The target is an anti-sigma factor antagonist from Micromonosporaceae, and its partner here is a 94-residue minibinder. The site is a largely helical surface with adjoining loops, carrying hydrophobic, polar and charged side chains.

Target sequence: MRATITEHRPDVAVLHLRGELDADTSNELRVVLAELLERPVPRIVVDLTELKFCDSIGLSTFIISKEVIVARGGWLSFASADPFLTKLLRTVGLSRYFAIFPEVDDAIAAGQL

Starting binder: GYHGPIFKVEDEDGTRRAGGFVMYKDKILAFIVEKEKGEDDYIAYVNVDDLKTDEIKTYDIILDEPVDFDERISEKIFIKEAEKAFKKVEKLIN

All structures and outcomes here come from computation, and none from experiment. Each candidate is compared with the parent sequence, the best design up to that point. Changes are always in the binder, and target residues are marked as such.

What follows from Phe21→Gly/Asp41→Thr/Asp49→Trp? Phe21 lies against target Phe53, Asp55, Ser56, Leu59, Leu88 and Val92, Asp49 hydrogen-bonds to target Thr91, and loop residue Asp41 has no lasting contact.

Prediction: The candidate ranks lower and is dropped. Trp49 covers target Phe84, Lys87, Leu88 and Thr91, but Gly21 touches nothing and the pose shifts. Losing the strand 2 side chain may outweigh anything the tryptophan adds.

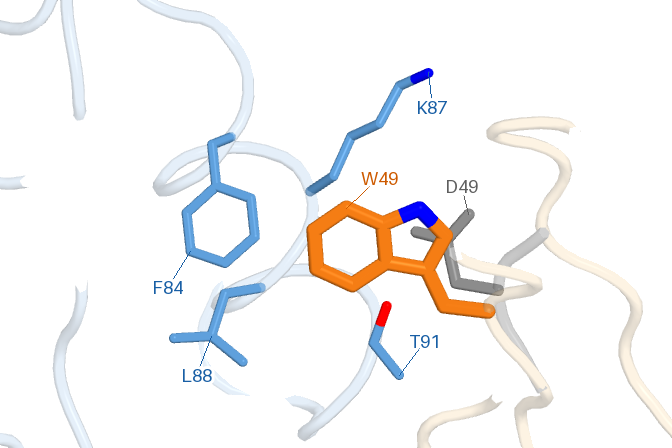
Asp49→Trp beside target Phe84, Lys87, Leu88 and Thr91, with the old side chain gray, the new one orange and the target's residues blue. Throughout, dashed lines are the polar contacts of just the one model drawn; the discussion ignores those that don't recur across predictions.

Is there room on strand 3 for Ile28→Trp/Ala30→Ile? Ile28 meets target Phe84, Leu88 and Thr91, while Ala30 meets target Thr91 and Val92.

Prediction: Predicted binding is greatly reduced, and no reliable pose emerges. The larger side chains may crowd the target helix.

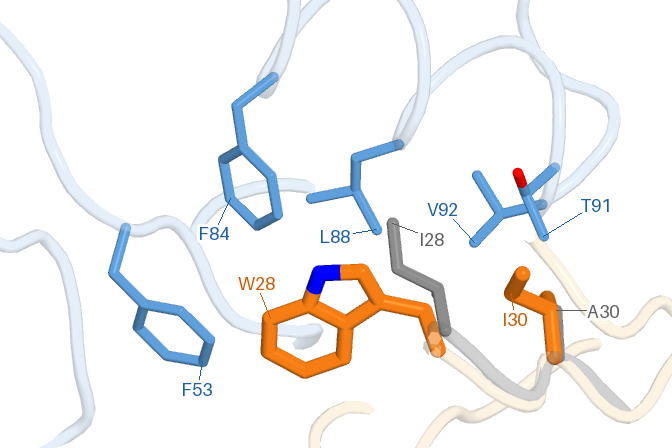
Ile28→Trp/Ala30→Ile, overlaid on the parent pose, near target Phe84, Leu88, Thr91 and Val92.

How does Phe7→Tyr/Asp49→Tyr/Lys76→Glu fare? Phe7, on strand 1, contacts target Leu59, Ile63, Val92 and Leu94. Asp49, on strand 4, bonds to target Thr91, and helical Lys76 has no steady partner.

Prediction: It ranks higher and becomes the parent sequence. Tyr7 keeps most of the hydrophobic contacts and hydrogen-bonds to the backbone of target Val92, while Tyr49 spreads over target Phe84, Lys87 and Thr91. Rings that bury surface yet offer a hydroxyl plausibly suit these partly polar patches, though no change is tested alone.

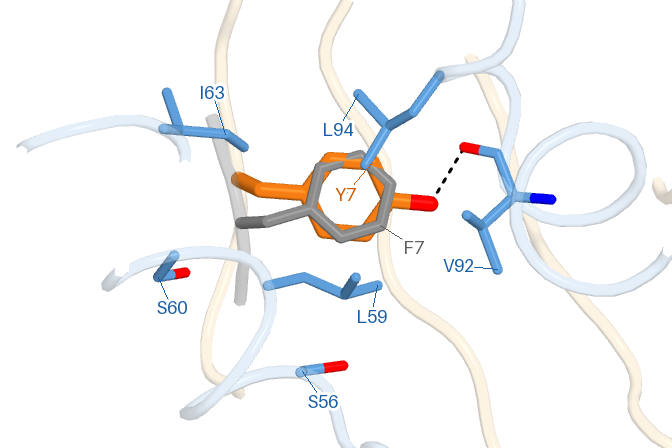
Phe7→Tyr among target Leu59, Ile63, Val92 and Leu94.

What about Gly20→Ser/Val67→Lys? Neither Gly20, on strand 2, nor Val67, in a loop, is in sustained contact with the target.

Prediction: Predicted binding is improved, and both changes are carried forward. The new residues make no steady contact either, so the interface does not explain the gain.

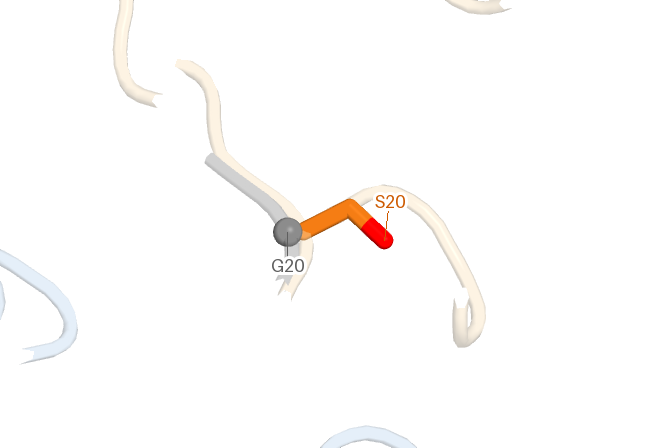
Gly20→Ser, with no target residue near enough to draw.

Where does Val9→Phe/Asp54→Asn lead? Val9, on strand 1, nestles against target Ile63, Leu94 and Tyr97. Asp54, on strand 5, has a salt bridge and a backbone hydrogen bond with target Lys87.

Prediction: This candidate ranks far lower. Phe9 loses target Ile63, and neutral Asn54 keeps the hydrogen bond without the salt bridge. Poorer fit, lost charge or both could be responsible.

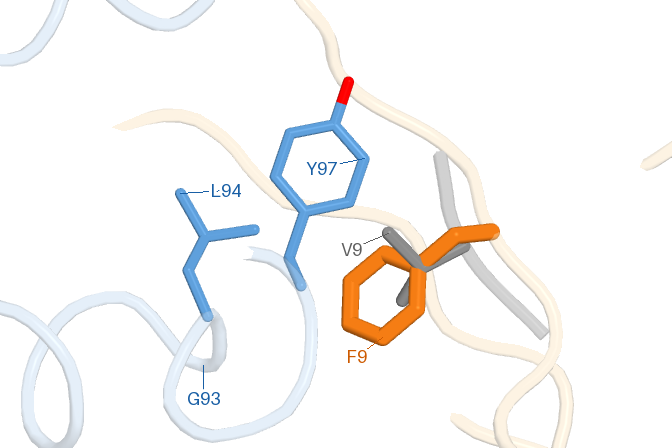
Val9→Phe near target Gly93, Leu94 and Tyr97, with the parent overlaid on the new pose.

What comes of Lys8→Phe/Phe21→Glu/Met23→Glu/Ile43→Asn? Lys8 grazes target Ile63 and Glu67, Phe21 now contacts target Asp55, Ser56, Leu59 and Val92, Met23 touches target Phe53, and Ile43 has no regular partner.

Prediction: The candidate ranks higher and takes over as the parent sequence. Glu21 hydrogen-bonds to the side chain and backbone of target Ser56 while still touching Val92, and Tyr7 gains a bond to the backbone of target Gly93. Phe8 remains peripheral, and Glu23 and Asn43 make no lasting contact. A carboxylate may suit the polar groups of target Ser56, but the credit cannot be divided among the changes.

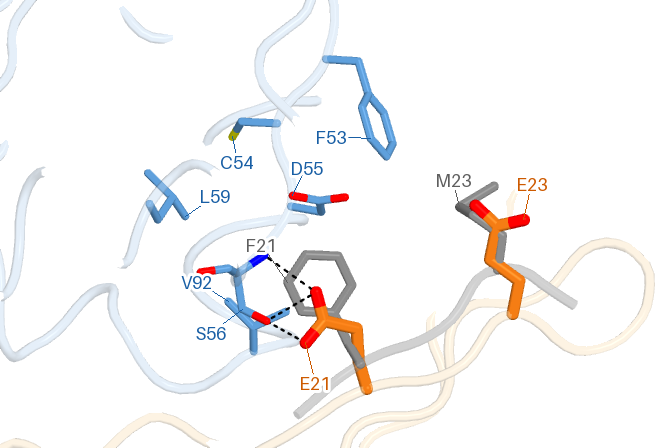
Phe21→Glu/Met23→Glu near target Phe53, Asp55, Ser56 and Val92.

How does strand 2 respond to Arg17→Pro/Glu21→Arg/Glu23→Asp? Arg17 bonds to the backbone of target Gly93, close to the like charge of target Arg96. Glu21 engages target Ser56, and Glu23 has no stable contact.

Prediction: Predicted binding is sharply reduced, leaving the pose uncertain. Proline can disrupt a strand, and Arg21 cannot accept hydrogen bonds as glutamate does, so either could be the cause.

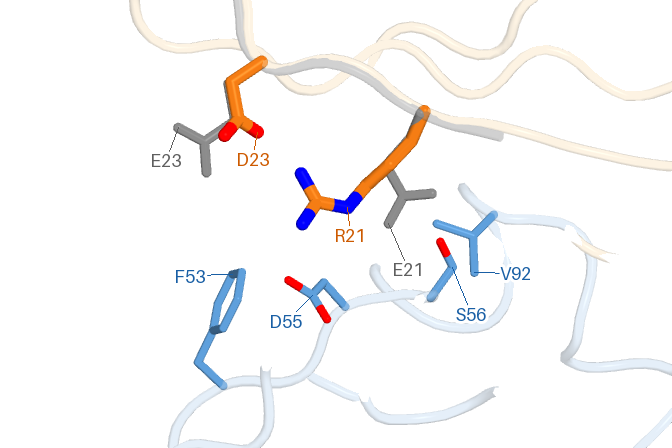
Glu21→Arg/Glu23→Asp, overlaid on the parent pose, near target Phe53, Asp55, Ser56 and Val92.

What if the changes are Glu21→Thr/Asp54→Gln? These acids are the partners of target Ser56 and Lys87, respectively.

Prediction: It ranks lower. Thr21 touches only target Val92, and Gln54 retains just the backbone bond to target Lys87. The missing hydrogen bonds and salt bridge are the likely cost.

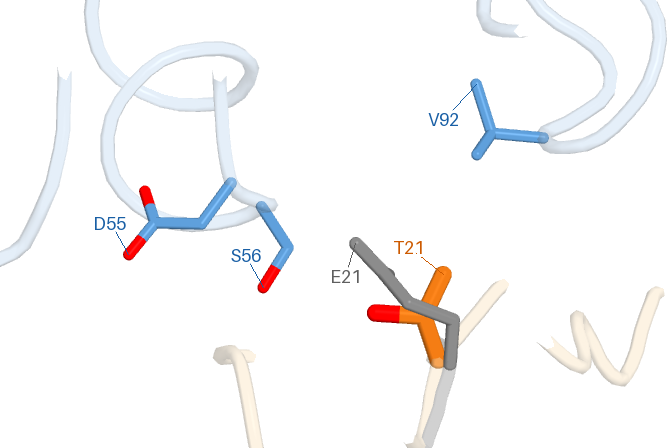
Glu21→Thr beside target Asp55, Ser56 and Val92.

What does Val9→Trp/Glu21→Asn/Asp54→Trp do? Val9 sits against target Ile63, Leu94 and Tyr97, Glu21 bonds to target Ser56, and Asp54 pairs with target Lys87.

Prediction: Lacking a dependable pose, the candidate ranks much lower. Added bulk at position 9 and lost charge at 54 echo Val9→Phe/Asp54→Asn, though Asn21 may also contribute.

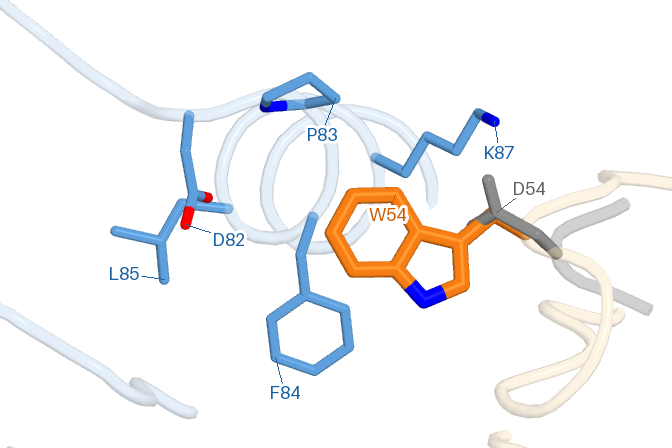
Asp54→Trp, overlaid on the parent pose, near target Pro83, Phe84 and Lys87.

How does Asp11→Asn/Glu21→Asp/Glu23→Ile/Asp54→Glu compare? Asp11, on strand 1, forms a salt bridge with target Arg96. Glu21 and Asp54 hold target Ser56 and Lys87, while Glu23 is unengaged.

Prediction: Predicted binding is strongly reduced. Asn11 touches target Arg96 without a salt bridge, Asp21 bonds to target Ser56 but misses its backbone, and Ile23 finds no partner. Glu54 loses the salt bridge despite keeping its charge, suggesting that side-chain length matters too.

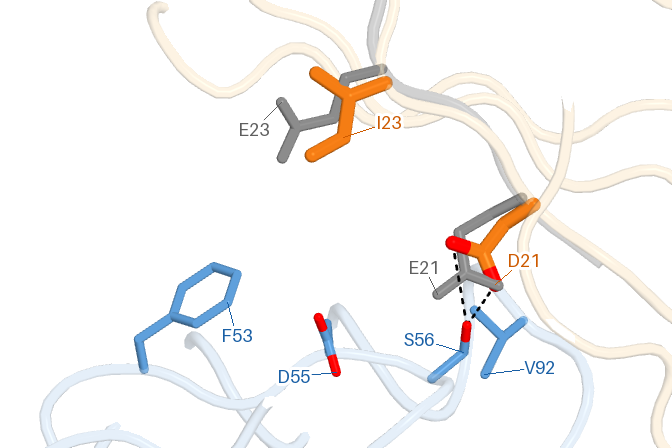
Glu21→Asp/Glu23→Ile near target Phe53, Asp55, Ser56 and Val92.

What is the effect of Asp11→Glu/Tyr49→Lys? Asp11 pairs with target Arg96, and Tyr49 covers target Phe84, Lys87, Leu88 and Thr91.

Prediction: It ranks far lower, and its placement is unresolved. Lys49 probably sacrifices ring packing while bringing positive charge near target Lys87. The longer acid at 11 cannot be judged separately.

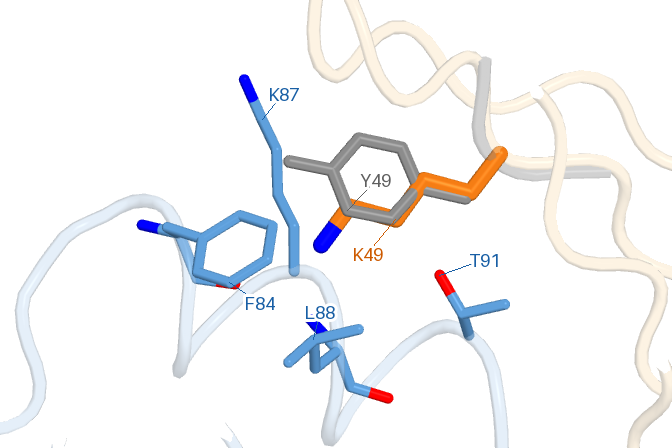
Tyr49→Lys, overlaid on the parent pose, beside target Phe84, Lys87, Leu88 and Thr91.

What happens with Pro5→Arg/Glu34→Leu/Ile56→Val? Loop residue Pro5 rests on target Ile57, Glu34 on strand 3 brushes target Arg96, and Ile56 on strand 5 leans on target Lys87.

Prediction: Predicted binding is greatly reduced, with no trustworthy pose. These modest contacts do not readily explain so large a loss, although removing proline could loosen the loop.

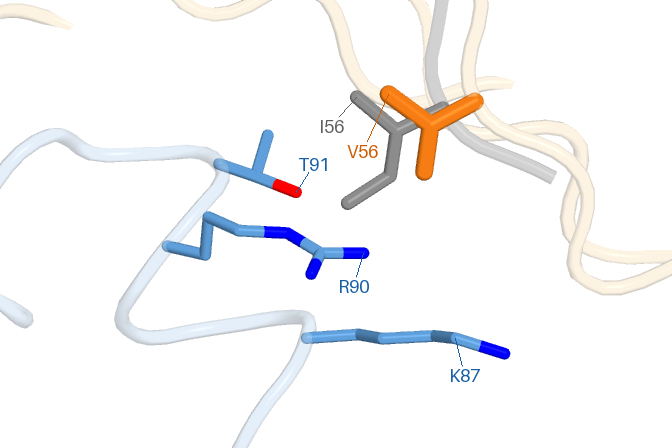
Ile56→Val, overlaid on the parent pose, near target Lys87, Arg90 and Thr91.

Where does Tyr49→Glu/Asp54→Met stand? Both parent residues contact target Lys87, and the tyrosine also reaches target Phe84, Leu88 and Thr91.

Prediction: The candidate ranks much lower. Glu49 hydrogen-bonds to target Thr91 but gives up the rest of the patch, and Met54 lies against target Phe84 and Lys87 without polar bonds. Tyr7 and Glu21 lose backbone bonds as well. An acid and a hydrophobic group seem not to be interchangeable between these positions.

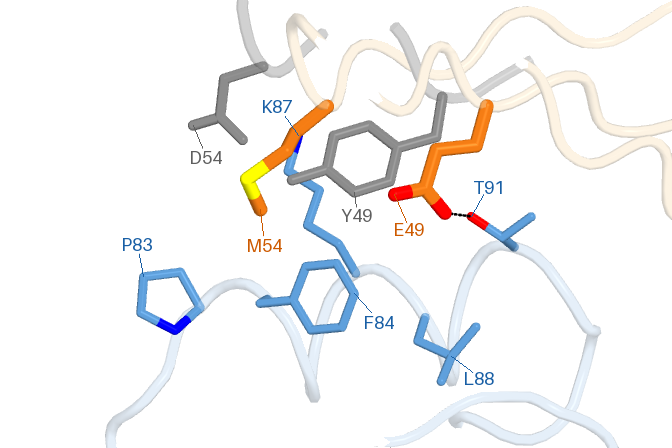
Tyr49→Glu/Asp54→Met near target Phe84, Lys87, Leu88 and Thr91.

What should we expect of Tyr7→Glu/Asp54→Glu? Tyr7 contacts target Ser56, Ile63, Val92 and Leu94 and bonds to the backbone of target Val92 and Gly93. Asp54 pairs with target Lys87.

Prediction: No convincing pose forms, and predicted binding is steeply reduced. Glu7 would put a charge among hydrophobic residues, and Glu54 may again miss its salt bridge.

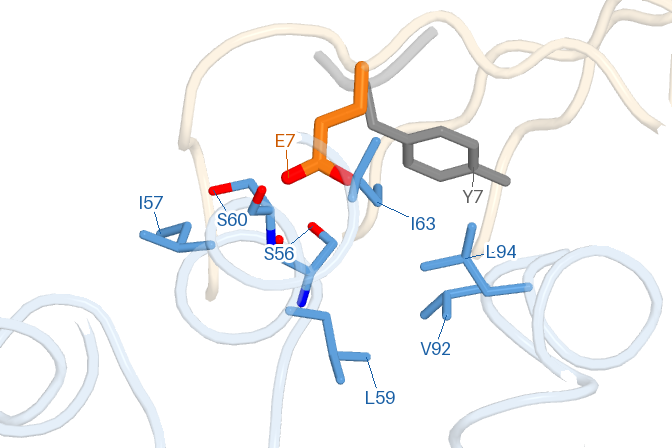
Tyr7→Glu, overlaid on the parent pose, among target Ser56, Ile63, Val92 and Leu94.

How does the interface take Glu10→His/Arg17→Ala/Glu21→Arg/Ala30→Tyr? Glu10 skims target Tyr97, Arg17 and Glu21 bond to target Gly93 and Ser56, and Ala30 abuts target Thr91.

Prediction: This one ranks far lower, without a well-defined pose. Plausible causes include lost hydrogen bonds at 17 and 21 and crowding at 30.

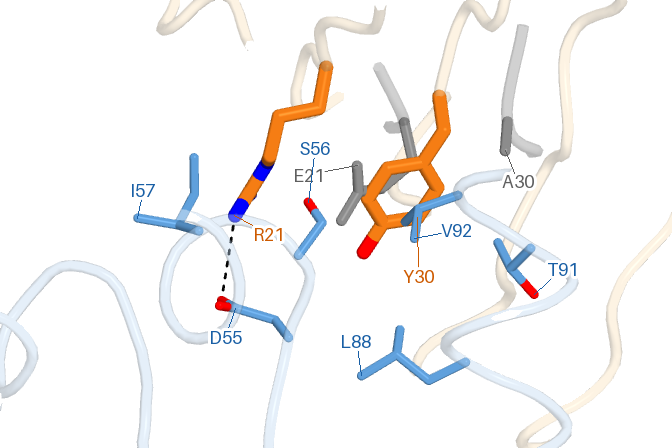
Glu21→Arg/Ala30→Tyr near target Ser56, Leu88, Thr91 and Val92.

And Arg17→His/Asn47→Ile/Tyr49→His? Arg17 bonds to the backbone of target Gly93, and Asn47, on strand 4, to that of target Thr91. Tyr49 spans the patch around target Phe84.

Prediction: Predicted binding is heavily reduced, and the pose is in doubt. Isoleucine's side chain cannot hydrogen-bond, and histidine may be too short to replace either arginine or tyrosine.

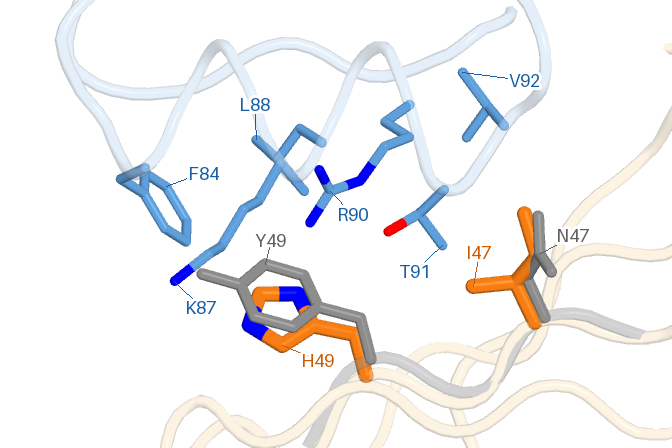
Tyr49→His/Asn47→Ile, overlaid on the parent pose, near target Phe84, Lys87, Leu88 and Thr91.

What results from Phe8→Lys/Glu21→Asp/Ile56→Met? Phe8 only grazes target Ile63 and Glu67, Glu21 bonds to target Ser56, and the binder's Ile56 touches target Lys87.

Prediction: The candidate ranks lower. Lys8 stays marginal, Met56 contacts target Arg90 and Thr91 instead, and Asp21 again misses the backbone of target Ser56. Tyr7 also loses its bond to target Gly93. Aspartate's shorter reach may be part of the cost.

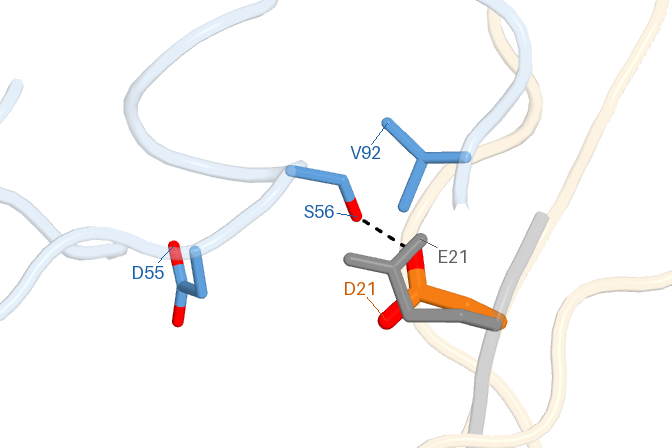
Glu21→Asp beside target Asp55, Ser56 and Val92.

How does Ala30→Arg/Glu34→Val/Asp54→Arg turn out? Ala30 adjoins target Thr91, Glu34 lightly touches target Arg96, and Asp54 forms the salt bridge to target Lys87.

Prediction: Predicted binding is much reduced, and no pose can be assigned reliably. Arg54 would face a like charge, while Arg30 adds bulk where space appears limited.

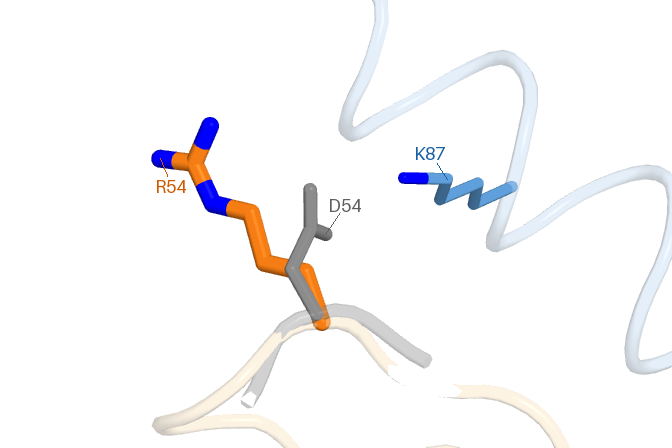
Asp54→Arg, overlaid on the parent pose, beside target Lys87.

What does Arg17→Tyr/Glu34→Lys/Asp54→Thr bring? Arg17 bonds to target Gly93, Glu34 lies at the fringe of target Arg96, and Asp54 pairs with target Lys87.

Prediction: It ranks far lower and yields no credible pose. Thr54 cannot form a salt bridge, Tyr17 may lose the backbone bond, and Lys34 may repel target Arg96.

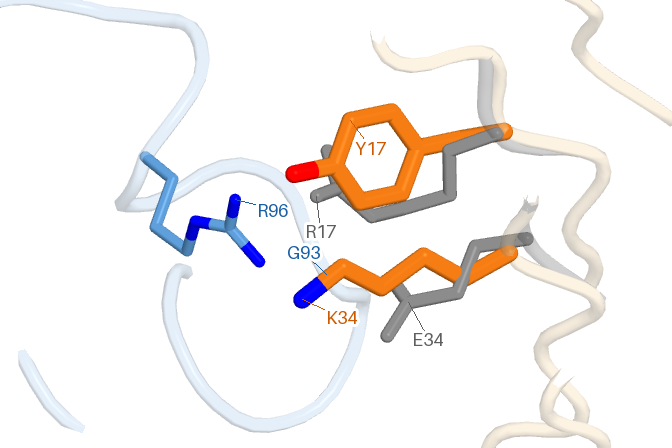
Arg17→Tyr/Glu34→Lys, overlaid on the parent pose, near target Gly93 and Arg96.

The best design overall is the parent sequence produced by Lys8→Phe/Phe21→Glu/Met23→Glu/Ile43→Asn, which also carries Phe7→Tyr/Asp49→Tyr/Lys76→Glu and Gly20→Ser/Val67→Lys. It ranks far higher than the start, and its interface is predicted with confidence.

Final binder: GYHGPIYFVEDEDGTRRAGSEVEYKDKILAFIVEKEKGEDDYNAYVNVYDLKTDEIKTYDIILDEPKDFDERISEEIFIKEAEKAFKKVEKLIN

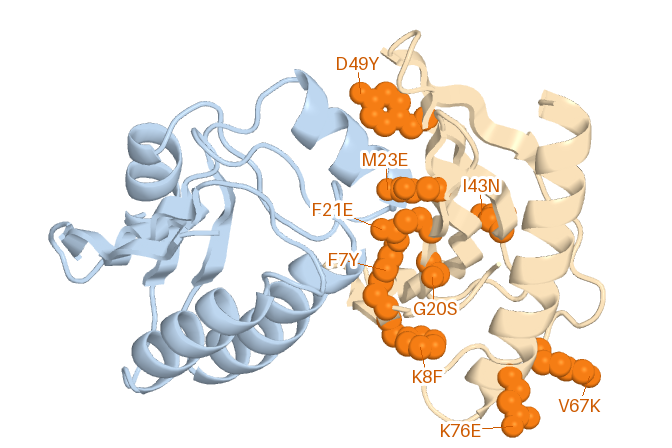
The final complex, with the target pale blue, the binder pale orange and side chains that differ from the start as orange spheres.

So what does this target want from a binder? Since changes always came in groups, each preference is an inference. The predictions favor tyrosine at binder position 7, against target Ile63, Val92 and Leu94, and at 49, across target Phe84, Lys87, Leu88 and Thr91. They favor compact hydrophobic residues nearby: Val9 by target Leu94 and Tyr97, and Ala30 by target Thr91.

Around this core they favor polar groups of suitable length. Binder Glu21 reaches target Ser56, Asp54 pairs with target Lys87, Asp11 and Asp13 pair with target Arg96, and Arg17 and Asn47 bond to the backbone of target Gly93 and Thr91. The predictions argue against extra bulk at 9, 28 and 30, charge at 7 or 49, positive residues facing target Lys87 or Arg96 at 54 or 34, and replacing the acids at 11, 21 and 54, even with the other acid.